Engineer: The target is a DinB-like domain-containing protein from Actinomycetota, possibly just one domain of it. The site is mostly helical, with some strand and loop residues.

Target sequence: MSSEMLKTYRDNLDLFIALAKAFDDDSANQTSADGQWSAAFVIHHVADGEMHFATRYFNALTIDNPPIIPFNEDVYPTVLNYQGRDWRNSLALIESIGNLVVAALTPISAEQWNATSIHPELGSVTLTQLITKACEHNFAHAQQLKDIKRA

Starting minibinder, 73 residues: GLSPLAQDLSDRYDRAAREFFEEGALTYEEYDRRTKQVLAESKAALAAAEEEGTGMSPEDRQNHFELVMAAPP

The predicted pose of the binder on its target:
Amino acid sequence: MSSEMLKTYRDNLDLFIALAKAFDDDSANQTSADGQWSAAFVIHHVADGEMHFATRYFNALTIDNPPIIPFNEDVYPTVLNYQGRDWRNSLALIESIGNLVVAALTPISAEQWNATSIHPELGSVTLTQLITKACEHNFAHAQQLKDIKRA
Amino acid sequence: GLSPLAQDLSDRYDRAAREFFEEGALTYEEYDRRTKQVLAESKAALAAAEEEGTGMSPEDRQNHFELVMAAPP
């Protein structure tokens, strides 16, 4: 059910946060020889994603059938200056957005979990479907942090 | 049951996920590439079915939609 998905969202984000906290400034900013992202870049990416997806959840609940504005995450590292960001600020943002999302969505009804938005490519998507995608996204990035740490 | 195309896409997604999460055999970039390819093929199947209005079962349509929603952004 949709409340189970909110629990999964919390658990996956808490896993990501715990894994991110195992890094220090040296290990978080270490780049790979093959151009793969540092842990810091992964953390910035998850923070930006959480910001966009939280807005989608709230719009689904407050606007009738709102449009979803896609974002191009591939250009964010260069255009939005990941190199110059403090990864601890991004981690703090992830923590705060996660707490806000859980607080906002805990009391909503089954009908509200089925509230729809319009995606330009996918058509009608529900709030449940939006948070499910975030759960899977964040879980994959948690595994990515594990792989970076072990390397 | 699923059509051969829908079954193939599901199998490829599941294999990439197992190799990445359970076996540690893929980098994130390899996992991302494979899952995004499944996403693109499922989106194409959904778009083709919409234009032709034929040939896709409700089960196949749901399976393609789930694959598109499951893949990383």

Analyst: Every structure and binding outcome here comes from computed models of the complex, not from measurement. Each round makes one substitution in the template, the best binder so far.

Engineer: The starting binder has no reliable pose, so its contacts are unknown. With Met69 to Phe, in helix 3, does it become less sticky?

Analyst: No, it is predicted to be about equally sticky. The pose stays uncertain, and the template keeps Met69.

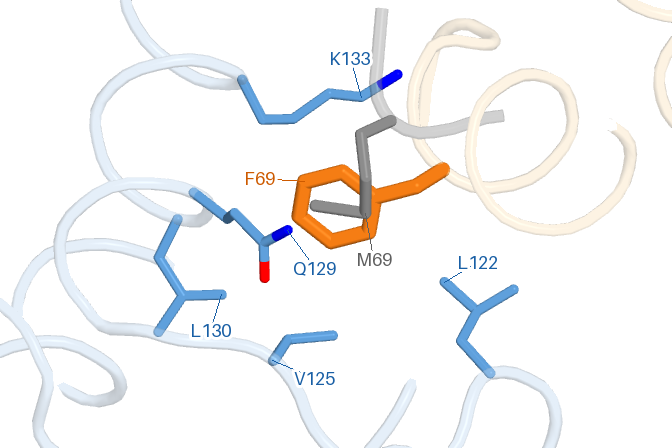
Met69 to Phe, with the old side chain gray, the new one orange, and target residues including Leu122 and Lys133 blue. In every panel, a dashed line is a polar contact in that particular model; only those that persist from model to model count as bonds in the text.

Engineer: Is the binder improved by Tyr28 to Ser, in helix 2, again with no known contacts?

Analyst: It appears not; predicted binding worsens. Neither version docks convincingly, so contacts cannot explain why.

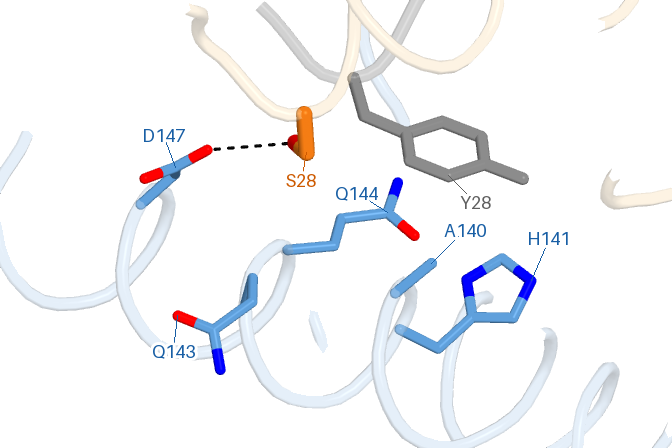
Tyr28 to Ser, with target residues including Ala140, His141 and Gln144.

Engineer: Phe65, in helix 3, also lacks defined partners. Is Phe65 to Gly an upgrade or a downgrade?

Analyst: A predicted upgrade, and the new template. The binder now takes a credible pose, with Gly65 just grazing target Leu122. The bulky ring may have obstructed docking.

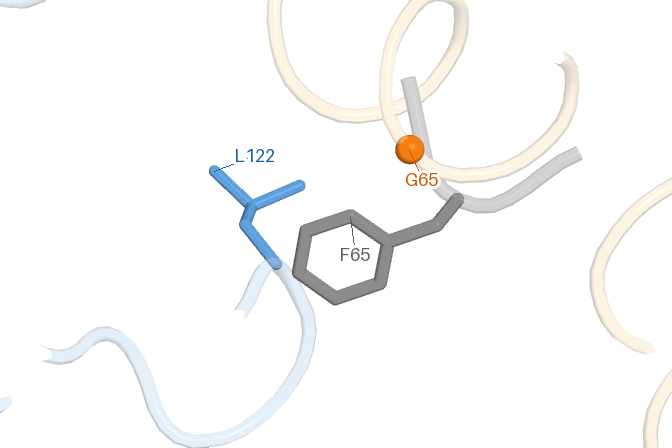
Phe65 to Gly beside target Leu122, with the old binder laid onto the new pose.

Engineer: In this pose, Tyr28 rests against target Ala140, His141 and Gln144, and its backbone hydrogen-bonds to Asp147. Is Tyr28 to Asn expected to increase affinity?

Analyst: No; a large decrease is expected. The pose becomes unreliable, probably because a small amide cannot replace the ring's broad packing surface.

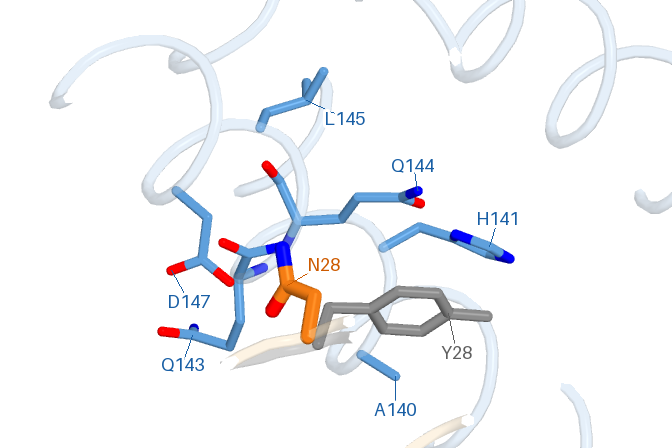
Tyr28 to Asn laid onto the earlier pose, near target Ala140, His141, Gln144 and Asp147.

Engineer: Glu29, in helix 2, touches and hydrogen-bonds to target Gln36, close to the target's negative Asp34. Is Glu29 to Asn likely to harm binding?

Analyst: No, it is predicted to help, and it joins the template. Asn29 keeps both Gln36 contacts, and its neutrality may relieve repulsion from Asp34.

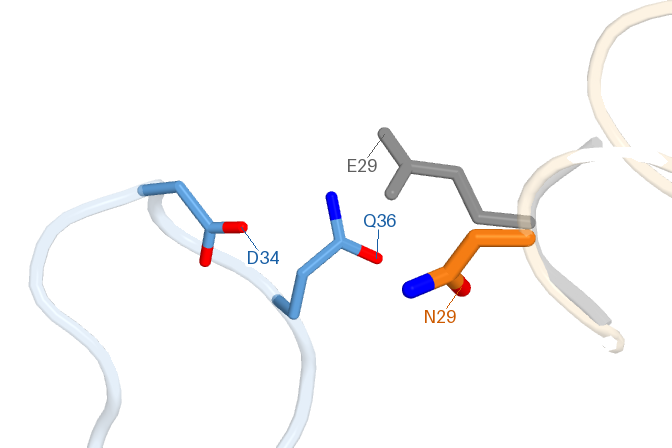
Glu29 to Asn, with target Asp34 and Gln36.

Engineer: Phe20, in helix 1, lies against target Ala140 and Gln143. Would you tag Phe20 to Val better, worse or a tie?

Analyst: Far worse, by prediction. No dependable pose remains. Valine is hydrophobic too, but probably too short to reach that surface.

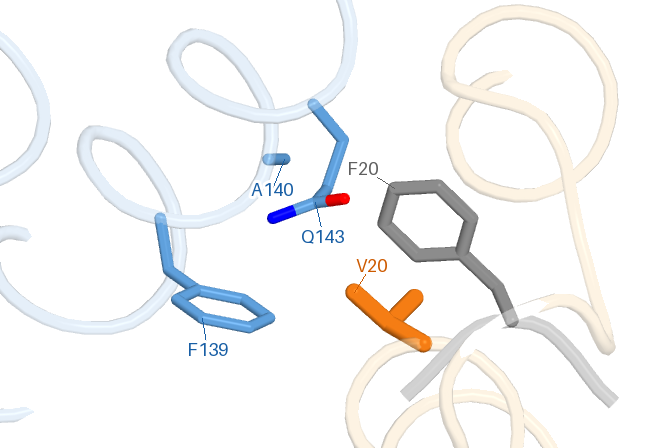
Phe20 to Val, with target Phe139, Ala140 and Gln143.

Engineer: Ala17, in helix 1, makes no consistent target contact. Does Ala17 to Tyr make the binder less sticky?

Analyst: No, it is modelled as stickier and becomes the template. Tyr17 packs against and hydrogen-bonds to target Glu136, while binder Phe20 gains contact with target Phe139. The longer side chain seems to bridge a gap.

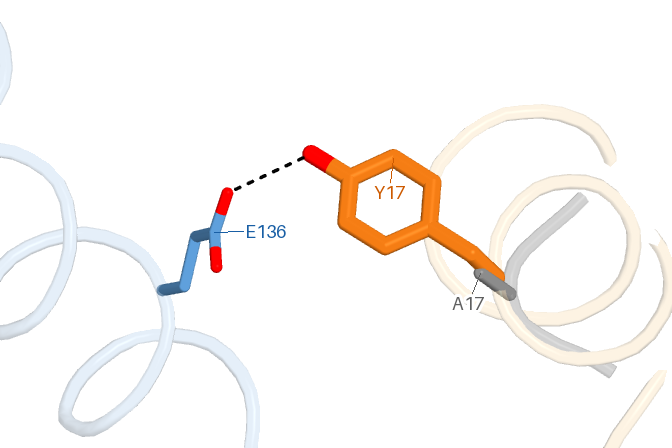
Ala17 to Tyr, with target Glu136.

Engineer: Tyr28 still meets target Ala140, His141, Gln144 and Asp147. Is the binder improved by Tyr28 to Thr?

Analyst: It appears not; predicted binding worsens sharply, and docking becomes uncertain. Like serine and asparagine, threonine presumably covers too little of the target helix.

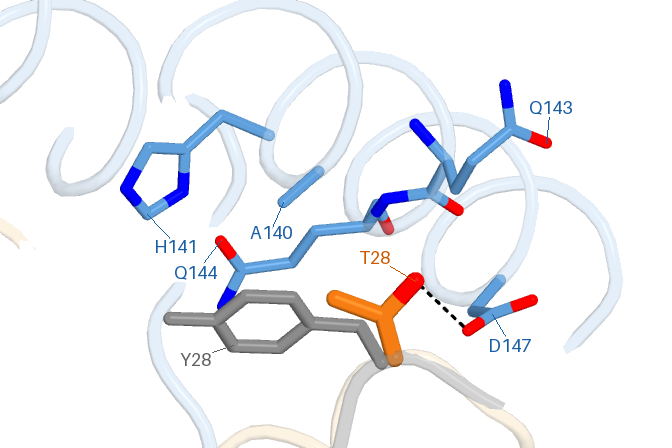
Tyr28 to Thr, with target residues including Ala140, His141 and Gln144.

Engineer: Phe20 now touches target Phe139, Ala140 and Gln143. Is Phe20 to Asp an upgrade or a downgrade?

Analyst: A large predicted downgrade. Asp20 finds no lasting partner. Binder Tyr17 loses its hydrogen bond, and binder Phe21 shifts from target Glu136 to Ala140 and Gln143. A short, charged side chain likely suits this largely nonpolar patch poorly.

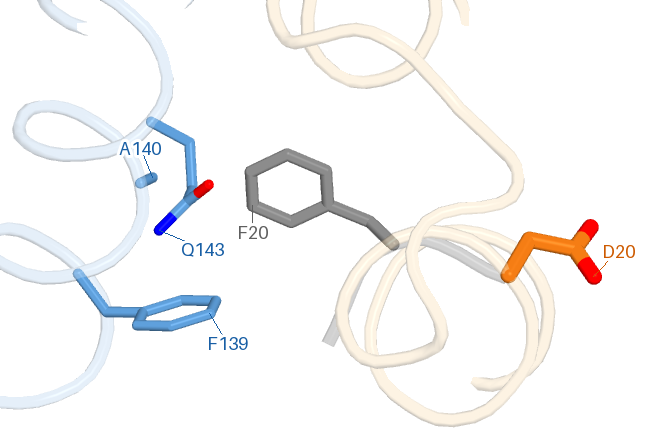
Phe20 to Asp, with target Phe139, Ala140 and Gln143.

Engineer: Starting from those same Phe20 contacts, is Phe20 to Tyr expected to increase affinity?

Analyst: No; a steep decrease is expected. Tyr20 touches target Ala140 and Gln143 and hydrogen-bonds to the backbone of Ala140 and Gln144, but leaves Phe139. Binder Lys43 gains a salt bridge to target Glu121, yet binder Tyr17 and Phe21 both lose target Glu136. Accommodating the hydroxyl apparently shifts the binder, costing more than the new bonds return.

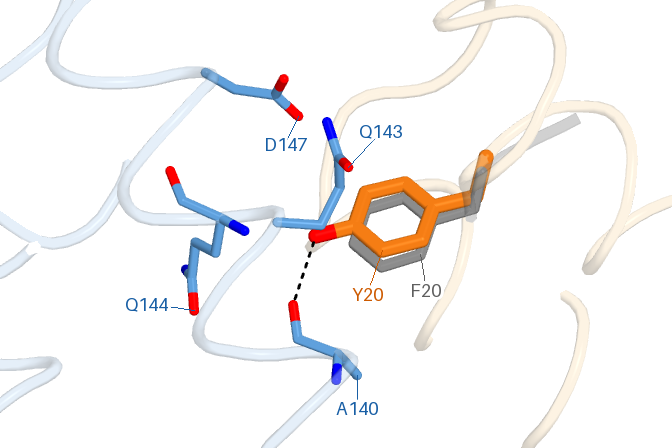
Phe20 to Tyr near target Ala140, Gln143 and Gln144, with the old binder laid onto the new pose.

Engineer: The template keeps Phe20 on its three target partners. Is Phe20 to Ser likely to be harmful?

Analyst: Yes, it is predicted to be very harmful. The binder has no trustworthy placement, plausibly because serine supplies neither bulk nor hydrophobic surface.

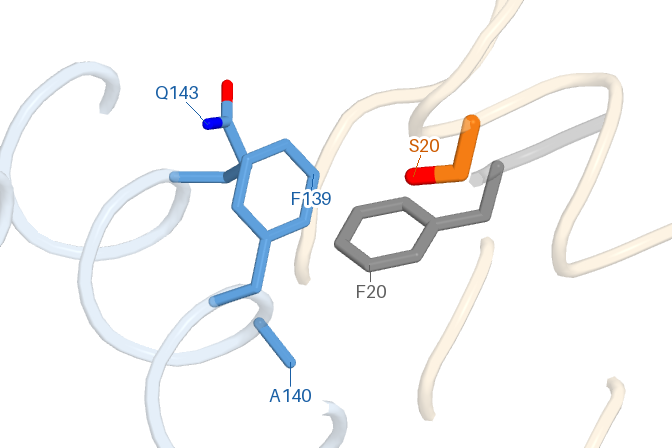
Phe20 to Ser, with target Phe139, Ala140 and Gln143.

Engineer: Pro72, in the binder's tail loop, only brushes target Glu73 and Lys133. Tag Pro72 to Thr: better, worse or tie?

Analyst: Far better in the predictions, so it enters the template. The Thr72 backbone hydrogen-bonds to target Lys133, while binder Ala71 loses its equivalent bond and Pro73 leaves target His137. Binder Arg61 gains a salt bridge and hydrogen bond with target Glu121, and binder Val68 meets target His119. Removing proline's rigid ring may let the tail and helix 3 settle better.

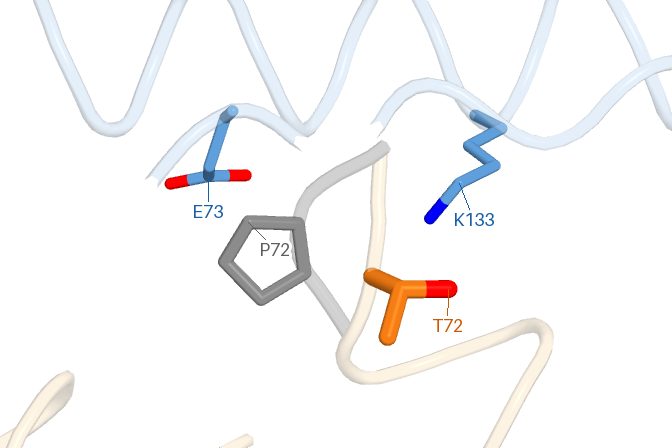
Pro72 to Thr, with target Glu73 and Lys133.

Engineer: Asn29 touches and hydrogen-bonds to target Gln36. Does the reversal, Asn29 to Glu, make the binder less sticky?

Analyst: No, it is modelled as about equally sticky, and Asn29 stays. Glu29 keeps the Gln36 contacts and again sits near target Asp34. Any repulsion seems to matter less in this template.

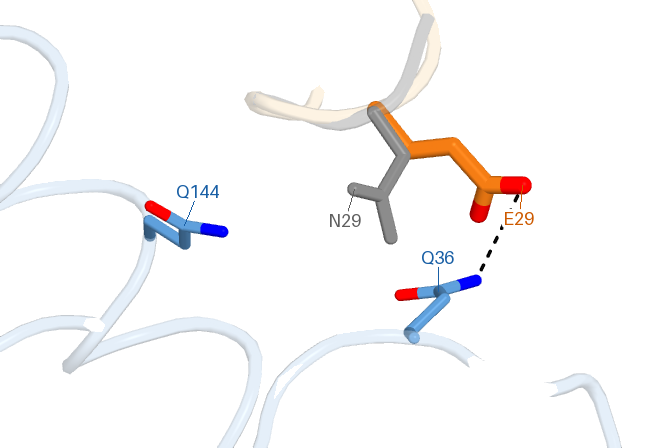
Asn29 to Glu, with target Gln36 and Gln144.

Engineer: Thr72 holds target Lys133 through its backbone. Is the binder improved by Thr72 to Gln?

Analyst: It appears not; predicted binding hardly changes, so Thr72 stays. Gln72 keeps that bond, though binder Asn29 stops packing against target Gln36. This suggests the earlier gain came mainly from removing proline.

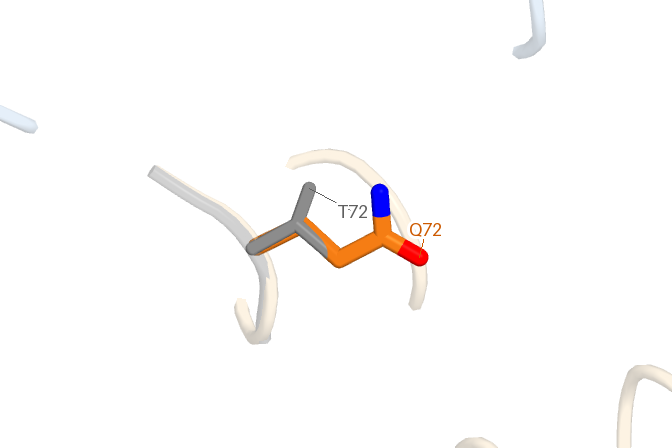
Thr72 to Gln, with no target residue close enough to be drawn.

Engineer: Tyr17 leans on target Glu136 and hydrogen-bonds to it. Is Tyr17 to His an upgrade or a downgrade?

Analyst: Neither; a sideways move is predicted, and Tyr17 stays. His17 makes both contacts, although binder Asn29 again loses its packing. Either hydrogen-bonding ring seems adequate.

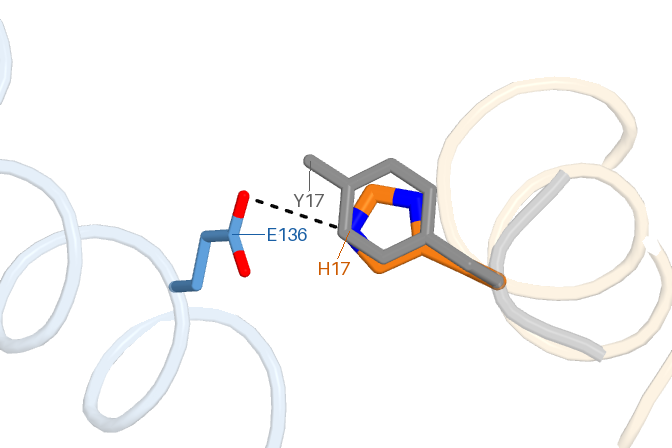
Tyr17 to His, with target Glu136.

Engineer: Arg61, in helix 3, forms a salt bridge with target Glu121 and hydrogen-bonds to its backbone. Is Arg61 to Tyr expected to increase affinity?

Analyst: No; essentially no change is expected, and Arg61 stays. Tyr61 has no persistent target contact, and binder Asn29 loses its packing here too. The salt bridge may contribute little, perhaps because water competes for both charges.

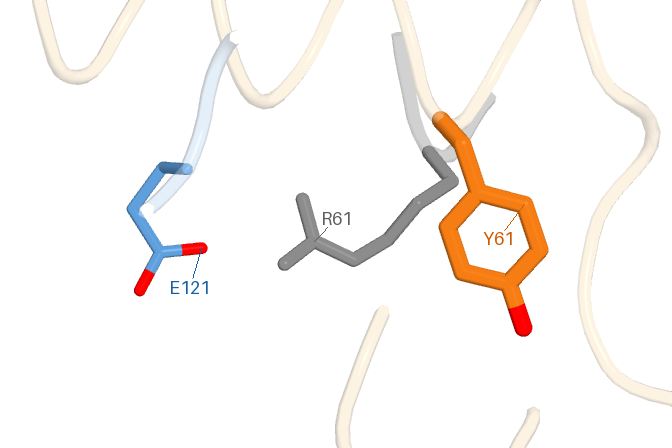
Arg61 to Tyr, with target Glu121.

Engineer: Which design is best overall?

Analyst: The one carrying Phe65 to Gly, Glu29 to Asn, Ala17 to Tyr and Pro72 to Thr. It has a confidently modelled interface and is predicted to bind far better than the start.

Its sequence: GLSPLAQDLSDRYDRAYREFFEEGALTYNEYDRRTKQVLAESKAALAAAEEEGTGMSPEDRQNHGELVMAATP

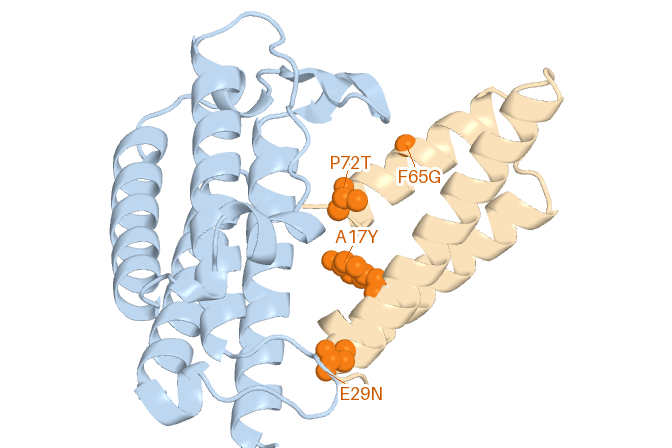
The final complex, with the target pale blue, the binder pale orange, and side chains that differ from the start as orange spheres.

Engineer: What does this target want from a binder?

Analyst: The predictions favor aromatic rings along the target helix from Glu136 to Asp147. Binder Phe20 covers Phe139, Ala140 and Gln143, binder Tyr28 covers Ala140, His141 and Gln144, and tyrosine or histidine at binder position 17 engages Glu136. Binder Phe21 also packs there, though no substitution tests it.

Elsewhere, they favor glycine over phenylalanine at binder position 65, and threonine or glutamine over proline at 72, whose backbone joins those of binder Met69 and Ala70 in holding target Lys133. A neutral residue at binder position 29 helps in only one of two templates, and Arg61 looks replaceable. Above all, the predictions argue against small polar residues at binder position 28, and against shrinking Phe20, charging it or even adding a hydroxyl.